Client: What surface does this binder cover? It is a 63-residue minibinder against a DUF4397 domain-containing protein from Gemmatimonadota.

Target: MTIRSMGFIAALALVGAACGTKEAAGPLEPTGPTGRVRFVNLITDPARLPLNAILESVPFGVNLGYGGTTPSSLPSPATANYSAILAGDRTLVLQKTADPTVTVATLTFTIVQDDDHSVYATGGTGGGAITGFMTTDPTPAPGAGQVAVRIVNMSPTGGALDFFVTAPNADLSTATPTASNVAYHGESQYVNIAAGTYQIRAVPAGTAPASRSASVVINFTPPATPTPFPAGGARTIVAGDAAAGGSPLRAFLLPDR

Starting binder: MERLVERLFNLYMRLKYGTTNPEAFKEGLEEYKRLIKEMEEDGSFDENILKEFKKAFEKLKKR

This is the structural model for those sequences.
Amino acid sequence: MTIRSMGFIAALALVGAACGTKEAAGPLEPTGPTGRVRFVNLITDPARLPLNAILESVPFGVNLGYGGTTPSSLPSPATANYSAILAGDRTLVLQKTADPTVTVATLTFTIVQDDDHSVYATGGTGGGAITGFMTTDPTPAPGAGQVAVRIVNMSPTGGALDFFVTAPNADLSTATPTASNVAYHGESQYVNIAAGTYQIRAVPAGTAPASRSASVVINFTPPATPTPFPAGGARTIVAGDAAAGGSPLRAFLLPDR
Amino acid sequence: MERLVERLFNLYMRLKYGTTNPEAFKEGLEEYKRLIKEMEEDGSFDENILKEFKKAFEKLKKR
Repeated sequence: MTIRSMGFIAALALVGAACGTKEAAGPLEPTGPTGRVRFVNLITDPARLPLNAILESVPFGVNLGYGGTTPSSLPSPATANYSAILAGDRTLVLQKTADPTVTVATLTFTIVQDDDHSVYATGGTGGGAITGFMTTDPTPAPGAGQVAVRIVNMSPTGGALDFFVTAPNADLSTATPTASNVAYHGESQYVNIAAGTYQIRAVPAGTAPASRSASVVINFTPPATPTPFPAGGARTIVAGDAAAGGSPLRAFLLPDR
Repeated sequence: MERLVERLFNLYMRLKYGTTNPEAFKEGLEEYKRLIKEMEEDGSFDENILKEFKKAFEKLKKR
């Protein structure tokens, strides 16, 4: 799916300048090959947060705390929000909001024409190194009444995880993993599930079915209203550490579509 | 507010990478300047963010 900015015009009615009149200003259609991008802040070092994100020398996001995203998702229902940018090698500079002379990290990545991308910043616990990771977000259109769901593991300390996206309180010992063995900086394929409300649980990868219930390290049920997994939508479930690193692990729900 | 940052970022990218129709470009620069002024008048934004958008505006004018 391609998202395009409006062509010409918004505006203020000028008056109508006589012939050939256009509104004074409006969105421009990009003329070069573009892709789209969003940024997700998962840096587990509170001393270096919040941050401003500067993409290709222009402010892209401001005052991003742990789990903050830019562009921001709309509140209700949550909808995907990505920004267009020219395809090719791109640089994102993360600076402390309180002191922009402090560079927290510089991330480089390649934007592919017509693709959506998520750029994650992760790590940094205790002043440690910060690393970037990027996904391509193809967001396949699901079938009628369905939502596409993908898992991304951005937890530096949780190890590889098996994920279960189930009806609330479903028996994990008989459940089929939604995604298995998702390592740090790993992602699953998208899978289609019925639209609705789900409980998201994760256990260490390879946990025997009988032991799953006692081994849960992520347990998150998004609010039912507005529906977190709407028909026709796509969602990325992101695992992360606690804000200062380590346990308890947590999940974030990102709208891709 | 976050929405002003998003609007200015998106307009910058359209002006930098979009059509080179001179009239549309001129109108886009005027809108960019108006949004910077709106950001200044809002008063809730850090002056470093304003400085970065103004610096970007000057680069667009030289294009």

Consultant: It covers a largely hydrophobic patch of strands and the neighbouring loops. In the binder's first helix, Phe9 sits among target Leu55, Val58, Phe60 and Ser83. In its third, Ile49 and Phe53 meet target Pro59. The binder loop after the first helix runs along target Leu28 to Thr31, pairing backbone with backbone. All structures and outcomes here are computed, not measured.

Client: Quick sanity check on Phe9→Met + Tyr17→Trp in the binder: gain, loss, or wash?

Consultant: A large predicted loss. Phe9 loses the ring that covers the strand patch, and loop residue Tyr17, which rests on target Leu86 and hydrogen-bonds to Thr31 through its backbone, becomes bulkier. The variant cannot be placed reliably on the target, and neither substitution can be blamed alone. The starting design remains the current lead.

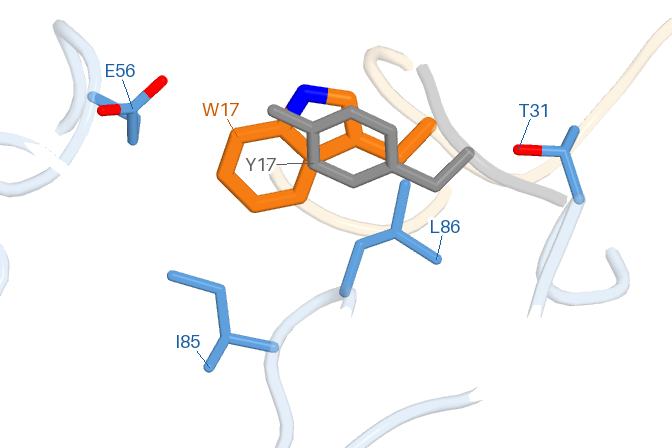
Tyr17→Trp, with the old side chain in gray, the new one in orange, and target Thr31, Glu56, Ile85 and Leu86 in blue. Only one of the repeated predictions is pictured each time, with dashes for its possible hydrogen bonds; the discussion ignores those that don't recur across predictions.

Client: How would binding shift if the binder took on Glu27→Arg?

Consultant: It is predicted to stay about the same. Glu27, in the second helix, touches target Ala25, whereas arginine finds no lasting partner and the binder settles differently. That contact seems dispensable, but the substitution is not kept.

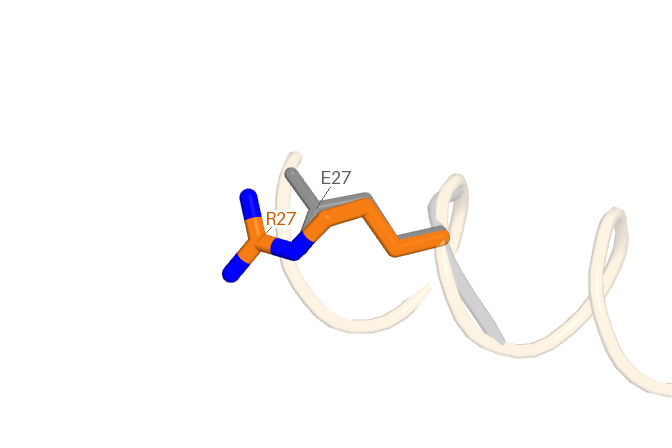
Glu27→Arg, with the old binder laid onto the new pose and no target residue near enough to draw.

Client: Evaluate Glu6→Ala + Asn48→Asp + Phe53→Leu: better binder, worse binder, or equivalent?

Consultant: A far worse binder in the predictions, with no dependable placement. In the current lead, Glu6 touches target Pro71 and hydrogen-bonds to Ser72, Asn48 meets target Pro100, and Phe53 covers target Val58 and Pro59. This round removes hydrogen-bonding atoms, moves a negative charge and gives up a ring, so the cause is unresolved.

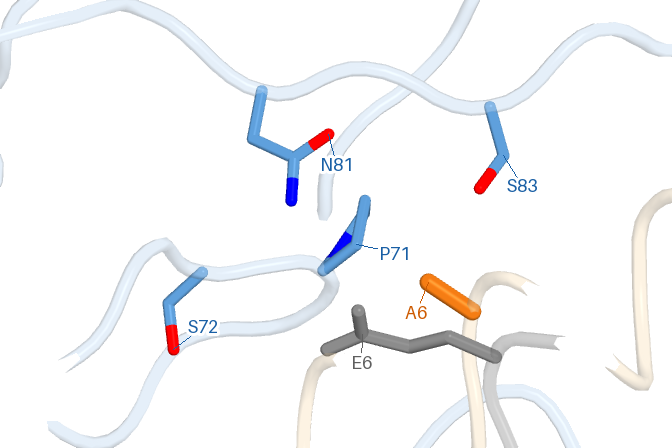
Glu6→Ala beside target Pro71, Ser72, Asn81 and Ser83.

Client: Is the Glu6→Asp variant a stronger or weaker binder than the current lead?

Consultant: Neither, it is modelled as about on par. The shorter acid still reaches target Pro71 and the backbone of Ser72, though it loses the bond to that serine's side chain. The binder shifts, bringing its Arg3 against target Ser72 and its Ala24 against target Leu28, which may compensate. Glu6 stays.

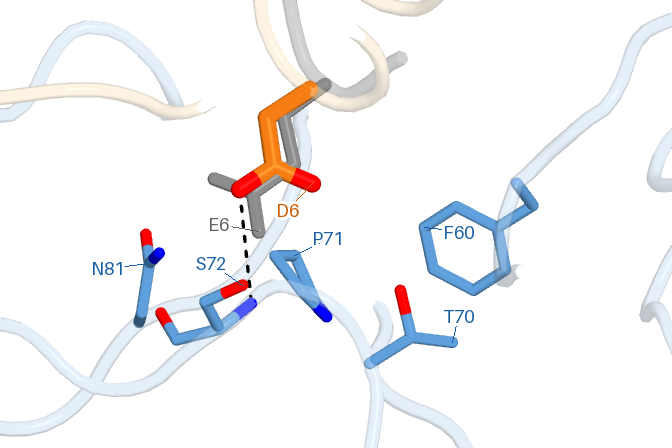
Glu6→Asp near target Phe60, Thr70, Pro71, Ser72 and Asn81.

Client: Is the Glu2→Asn + Gly18→Ser variant a weaker or stronger partner for the target?

Consultant: Much stronger, the predictions suggest. Glu2, at the start of the first helix, only grazes target Ser72, while Asn2 lies against target Val62 and hydrogen-bonds to its backbone. In the loop, Gly18 skims target Glu29 to Thr31, while Ser18 settles on Leu28. Binder Val5 also picks up target Pro59. Both ends of the helix may be better anchored, though the credit cannot be divided. This becomes the current lead.

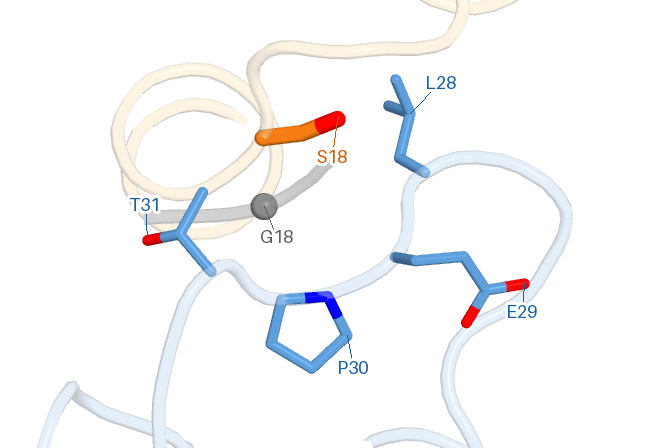
Gly18→Ser beside target Leu28, Glu29, Pro30 and Thr31.

Client: Up, down, or flat: binding after Arg14→Tyr + Tyr17→Phe + Phe25→Leu?

Consultant: Sharply down, as computed. Tyr14 keeps the arginine's contact with target Leu28 and adds Glu29. But the binder moves, and Phe17, though still on target Leu86, loses the backbone bonds to Thr31. Binder Leu15 and Ser18 leave target Leu28 as binder Leu11 arrives, and position 25 loses its faint touch there. The disturbed loop pairing is a plausible cause.

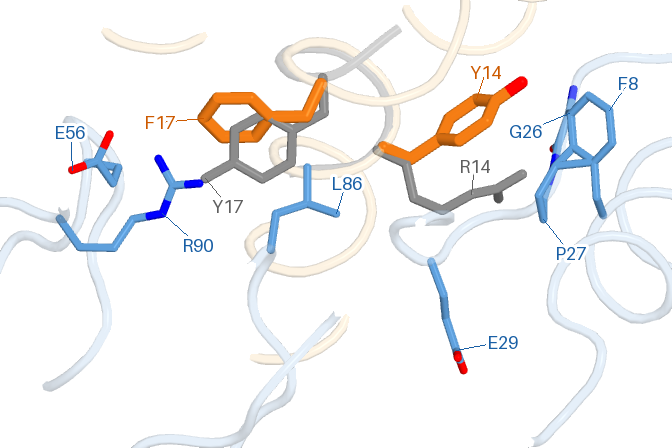
Tyr17→Phe + Arg14→Tyr, with the old binder laid onto the new pose, near target Gly26, Pro27, Glu29 and Leu86.

Client: A quick check on Ser18→Lys: gain, loss, or wash?

Consultant: A predicted loss. Ser18 sits against target Leu28, whereas lysine merely brushes Glu29, Pro30 and Thr31. A long, charged side chain seems a poor replacement for a compact one beside that leucine, so Ser18 stays.

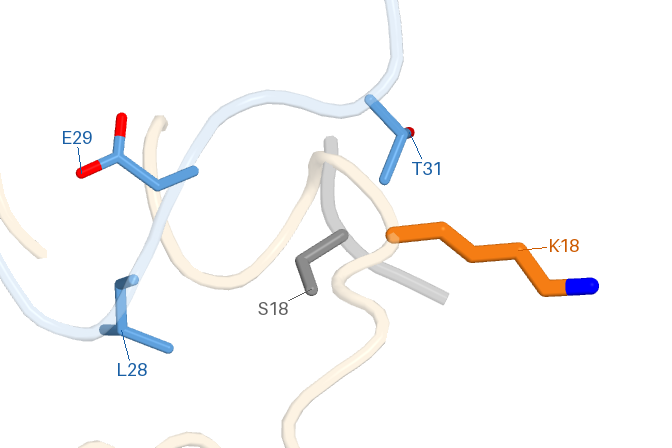
Ser18→Lys near target Leu28, Glu29 and Thr31.

Client: How would binding shift with Phe9→Val + Phe45→Ser?

Consultant: It is expected to weaken greatly, and no trustworthy bound arrangement emerges. Valine is probably too short to span target Leu55, Val58, Phe60 and Ser83 as Phe9 does. Phe45, in the loop before the third helix, has no consistent target contact but might support the binder's fold, so either substitution could contribute.

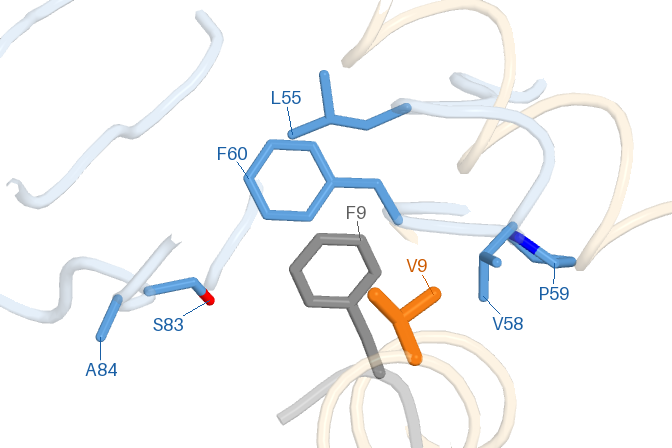
Phe9→Val, with the variant laid onto the earlier pose, among target Leu55, Val58, Phe60 and Ser83.

Client: Evaluate Asn10→Ser + Leu15→Asp + Phe45→Asp: better, worse, or equivalent?

Consultant: Far worse, by prediction. In the first helix, Ser10 loses the asparagine's hydrogen bond to target Ser83, and Asp15 hardly reaches target Leu28, where a leucine is the more natural partner. Position 45 still has no stable contact. The binder repositions, with its Met13 meeting target Val58 and its Asp46 bonding to target Asn52, but these apparently fail to offset the losses.

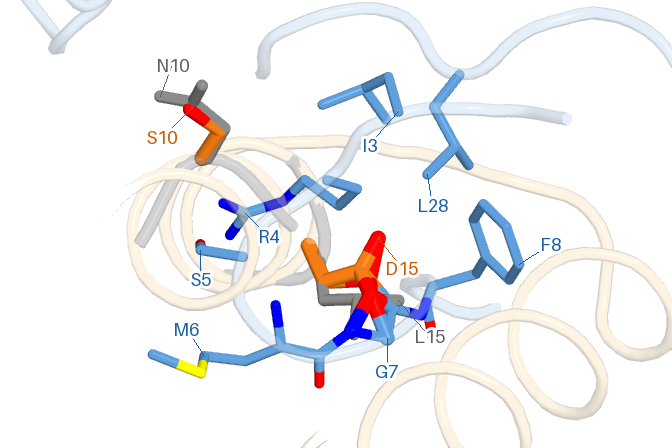
Leu15→Asp + Asn10→Ser, with the old binder laid onto the new pose, alongside target Ile3 through Phe8 and Leu28.

Client: Is Tyr17→Val + Ala24→Tyr stronger or weaker than the current lead?

Consultant: Much weaker, as modelled. Val17 retains the backbone bonds to target Thr31 and the contact with Leu86. Tyr24, in the second helix, keeps the alanine's contacts with target Pro27 and Leu28 and adds Ala25 and Gly26. The contacts do not explain the drop.

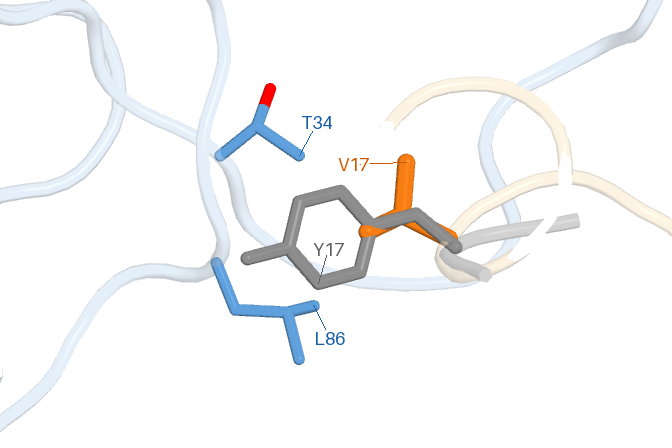
Tyr17→Val, with the old binder laid onto the new pose, near target Thr34 and Leu86.

Client: Does Phe25→Val + Phe53→Asp make a weaker or stronger partner?

Consultant: A far weaker one, it appears from the predictions. Position 25 only grazes target Leu28 either way. Asp53 keeps target Pro59 but loses Val58, even as binder Met13 reaches that valine and binder Thr20 reaches target Leu28. A charge on this hydrophobic strand is probably costly, although removing both rings could also loosen the binder's core.

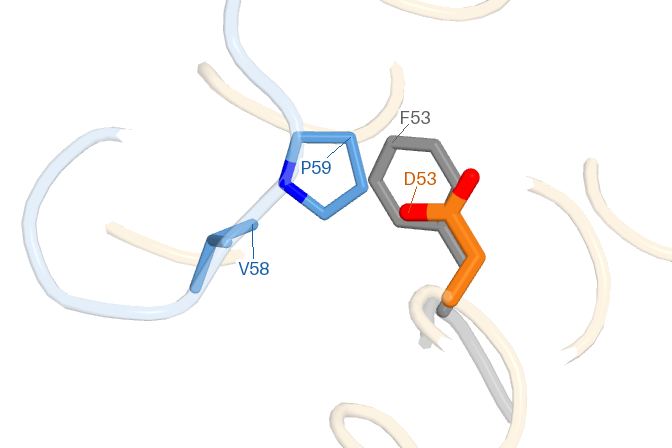
Phe53→Asp beside target Val58 and Pro59.

Client: Up, down, or flat after Glu6→Arg + Tyr17→Phe?

Consultant: Predicted binding goes down. Arg6 stays on target Pro71 but loses the hydrogen bonds to Ser72. As the binder shifts, its Asn2 loses the bond to target Val62 and its Val5 leaves target Pro59. Phe17 keeps the tyrosine's contacts, which points toward position 6 without isolating it.

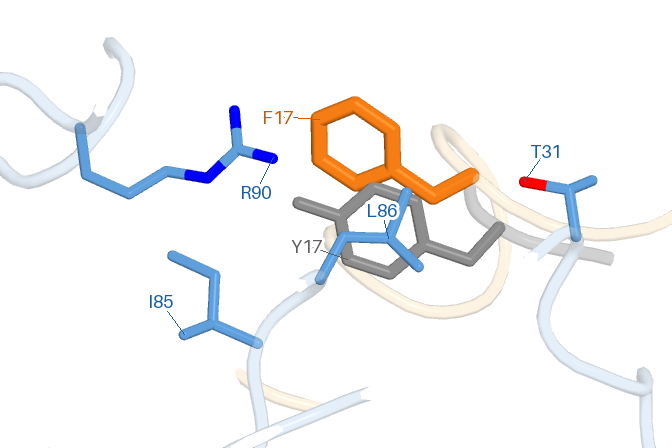
Tyr17→Phe near target Thr31, Ile85, Leu86 and Arg90.

Client: Sanity check on Tyr17→Thr + Ser18→Tyr: gain, loss, or wash?

Consultant: A computed loss. Thr17 holds on to target Thr31 and Leu86, and Tyr18 extends the serine's contact with target Leu28 to Glu29 and Pro30. The binder sits differently, perhaps to accommodate the ring, but these contacts offer no clear explanation.

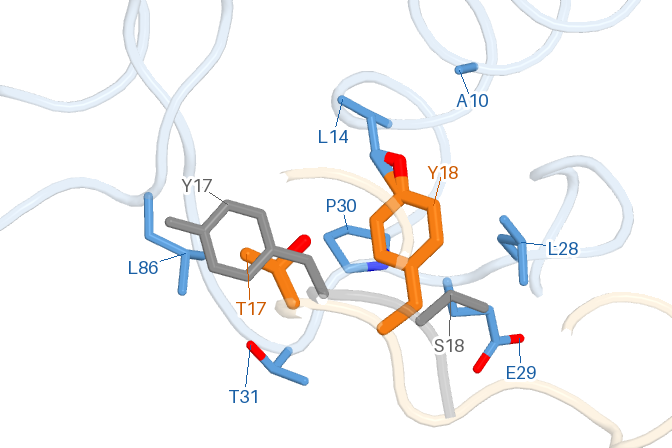
Tyr17→Thr + Ser18→Tyr beside target Leu28 through Thr31 and Leu86.

Client: How would binding shift if the binder took on Tyr17→Asn?

Consultant: It is predicted to strengthen. Asn17 makes the same backbone bonds to target Thr31 and still touches Leu86, so the contacts leave the gain unexplained. Asparagine readily adopts turn conformations and may suit this loop's shape. It joins Asn2 and Ser18 in the current lead.

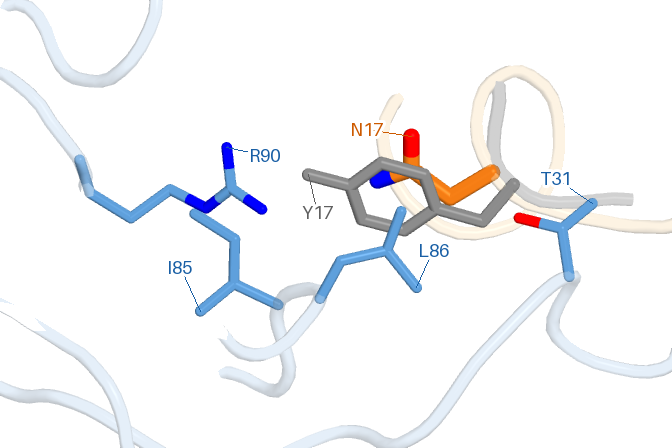
Tyr17→Asn near target Thr31, Ile85, Leu86 and Arg90.

Client: Evaluate Glu23→Lys + Asp46→Pro + Asn48→Tyr: better binder, worse binder, or equivalent?

Consultant: A better binder, as modelled. Tyr48, in the third helix, keeps the asparagine's contact with target Pro100 and adds hydrogen bonds to Asn52 and the backbone of Thr97. Binder Pro46 brushes target Thr97, as the aspartate does, and also Val62. Position 23 stays off the interface, and binder Glu6 loses its bond to the side chain of target Ser72. The tyrosine's longer reach is the likeliest explanation, though it is not tested alone. All three substitutions enter the current lead.

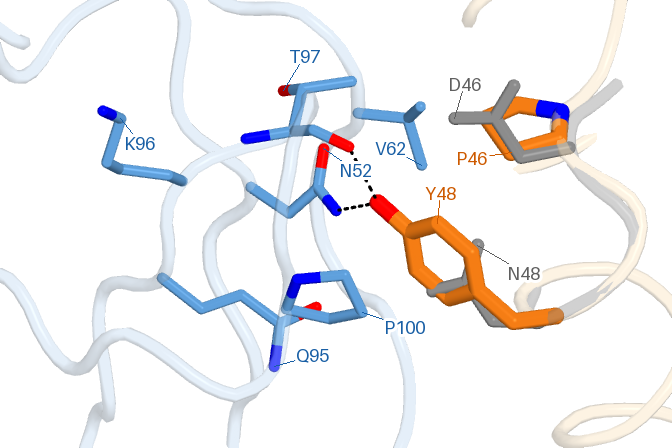
Asn48→Tyr + Asp46→Pro near target Asn52, Val62, Thr97 and Pro100.

Client: Is the Thr19→Asp variant stronger or weaker than the current lead?

Consultant: Neither, its predicted binding is about level. Asp19 preserves the loop's backbone pairing with target Glu29 but loses the threonine's additional hydrogen bond to that backbone. The extra bond seems to matter little, and the current lead keeps Thr19.

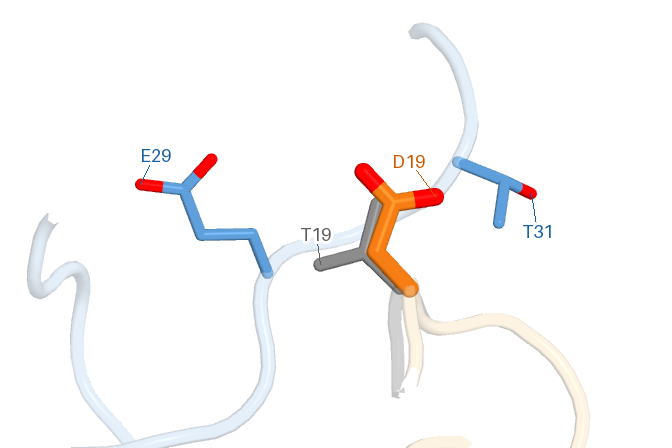
Thr19→Asp, with the old binder laid onto the new pose, beside target Glu29 and Thr31.

Client: Which design comes out best overall?

Consultant: The one carrying Glu2→Asn + Tyr17→Asn + Gly18→Ser + Glu23→Lys + Asp46→Pro + Asn48→Tyr. It is predicted to bind far better than the starting design, and its interface is modelled with confidence.

Final binder: MNRLVERLFNLYMRLKNSTTNPKAFKEGLEEYKRLIKEMEEDGSFPEYILKEFKKAFEKLKKR

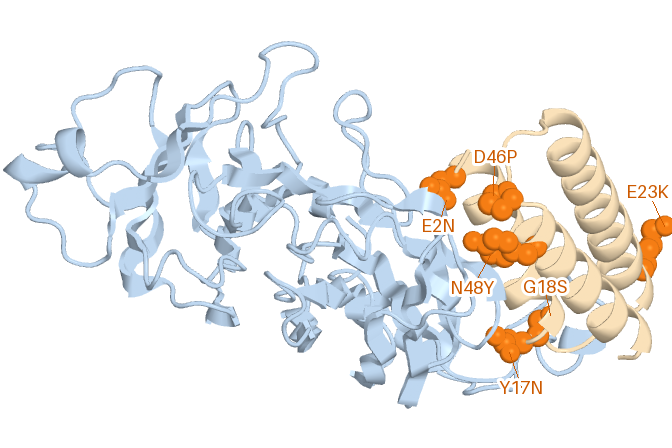
The whole final complex, with the target in pale blue, the binder in pale orange and the side chains that differ from the start as orange spheres.

Client: So what does this target want from a binder?

Consultant: The predictions favor a hydrophobic centre with hydrogen bonds around its edge. Binder Phe9 and Phe53, supported by Val5, Tyr12 and Ile49, cover the strand surface around target Val58, Pro59 and Phe60. Every round replacing either phenylalanine fares much worse, though always alongside other substitutions. At the edge, they favor neutral side chains that can hydrogen-bond: binder Asn2 to the backbone of target Val62, Asn10 to target Ser83, and Tyr48 to target Asn52 and Thr97.

In the binder's loop, they favor backbone pairing with target Glu29 and Thr31, with compact, polar Asn17 and Ser18, and with Leu15 nearby against target Leu28. Position 6 accepts either acid, position 19 tolerates aspartate, and position 27 tolerates arginine. They argue against lysine at 18 and, less certainly, against tyrosine there, arginine at 6, or acids at the hydrophobic positions 15 and 53. Avoid adding bulk merely to touch more of the target, since variants with extra contacts can still be predicted to bind more weakly.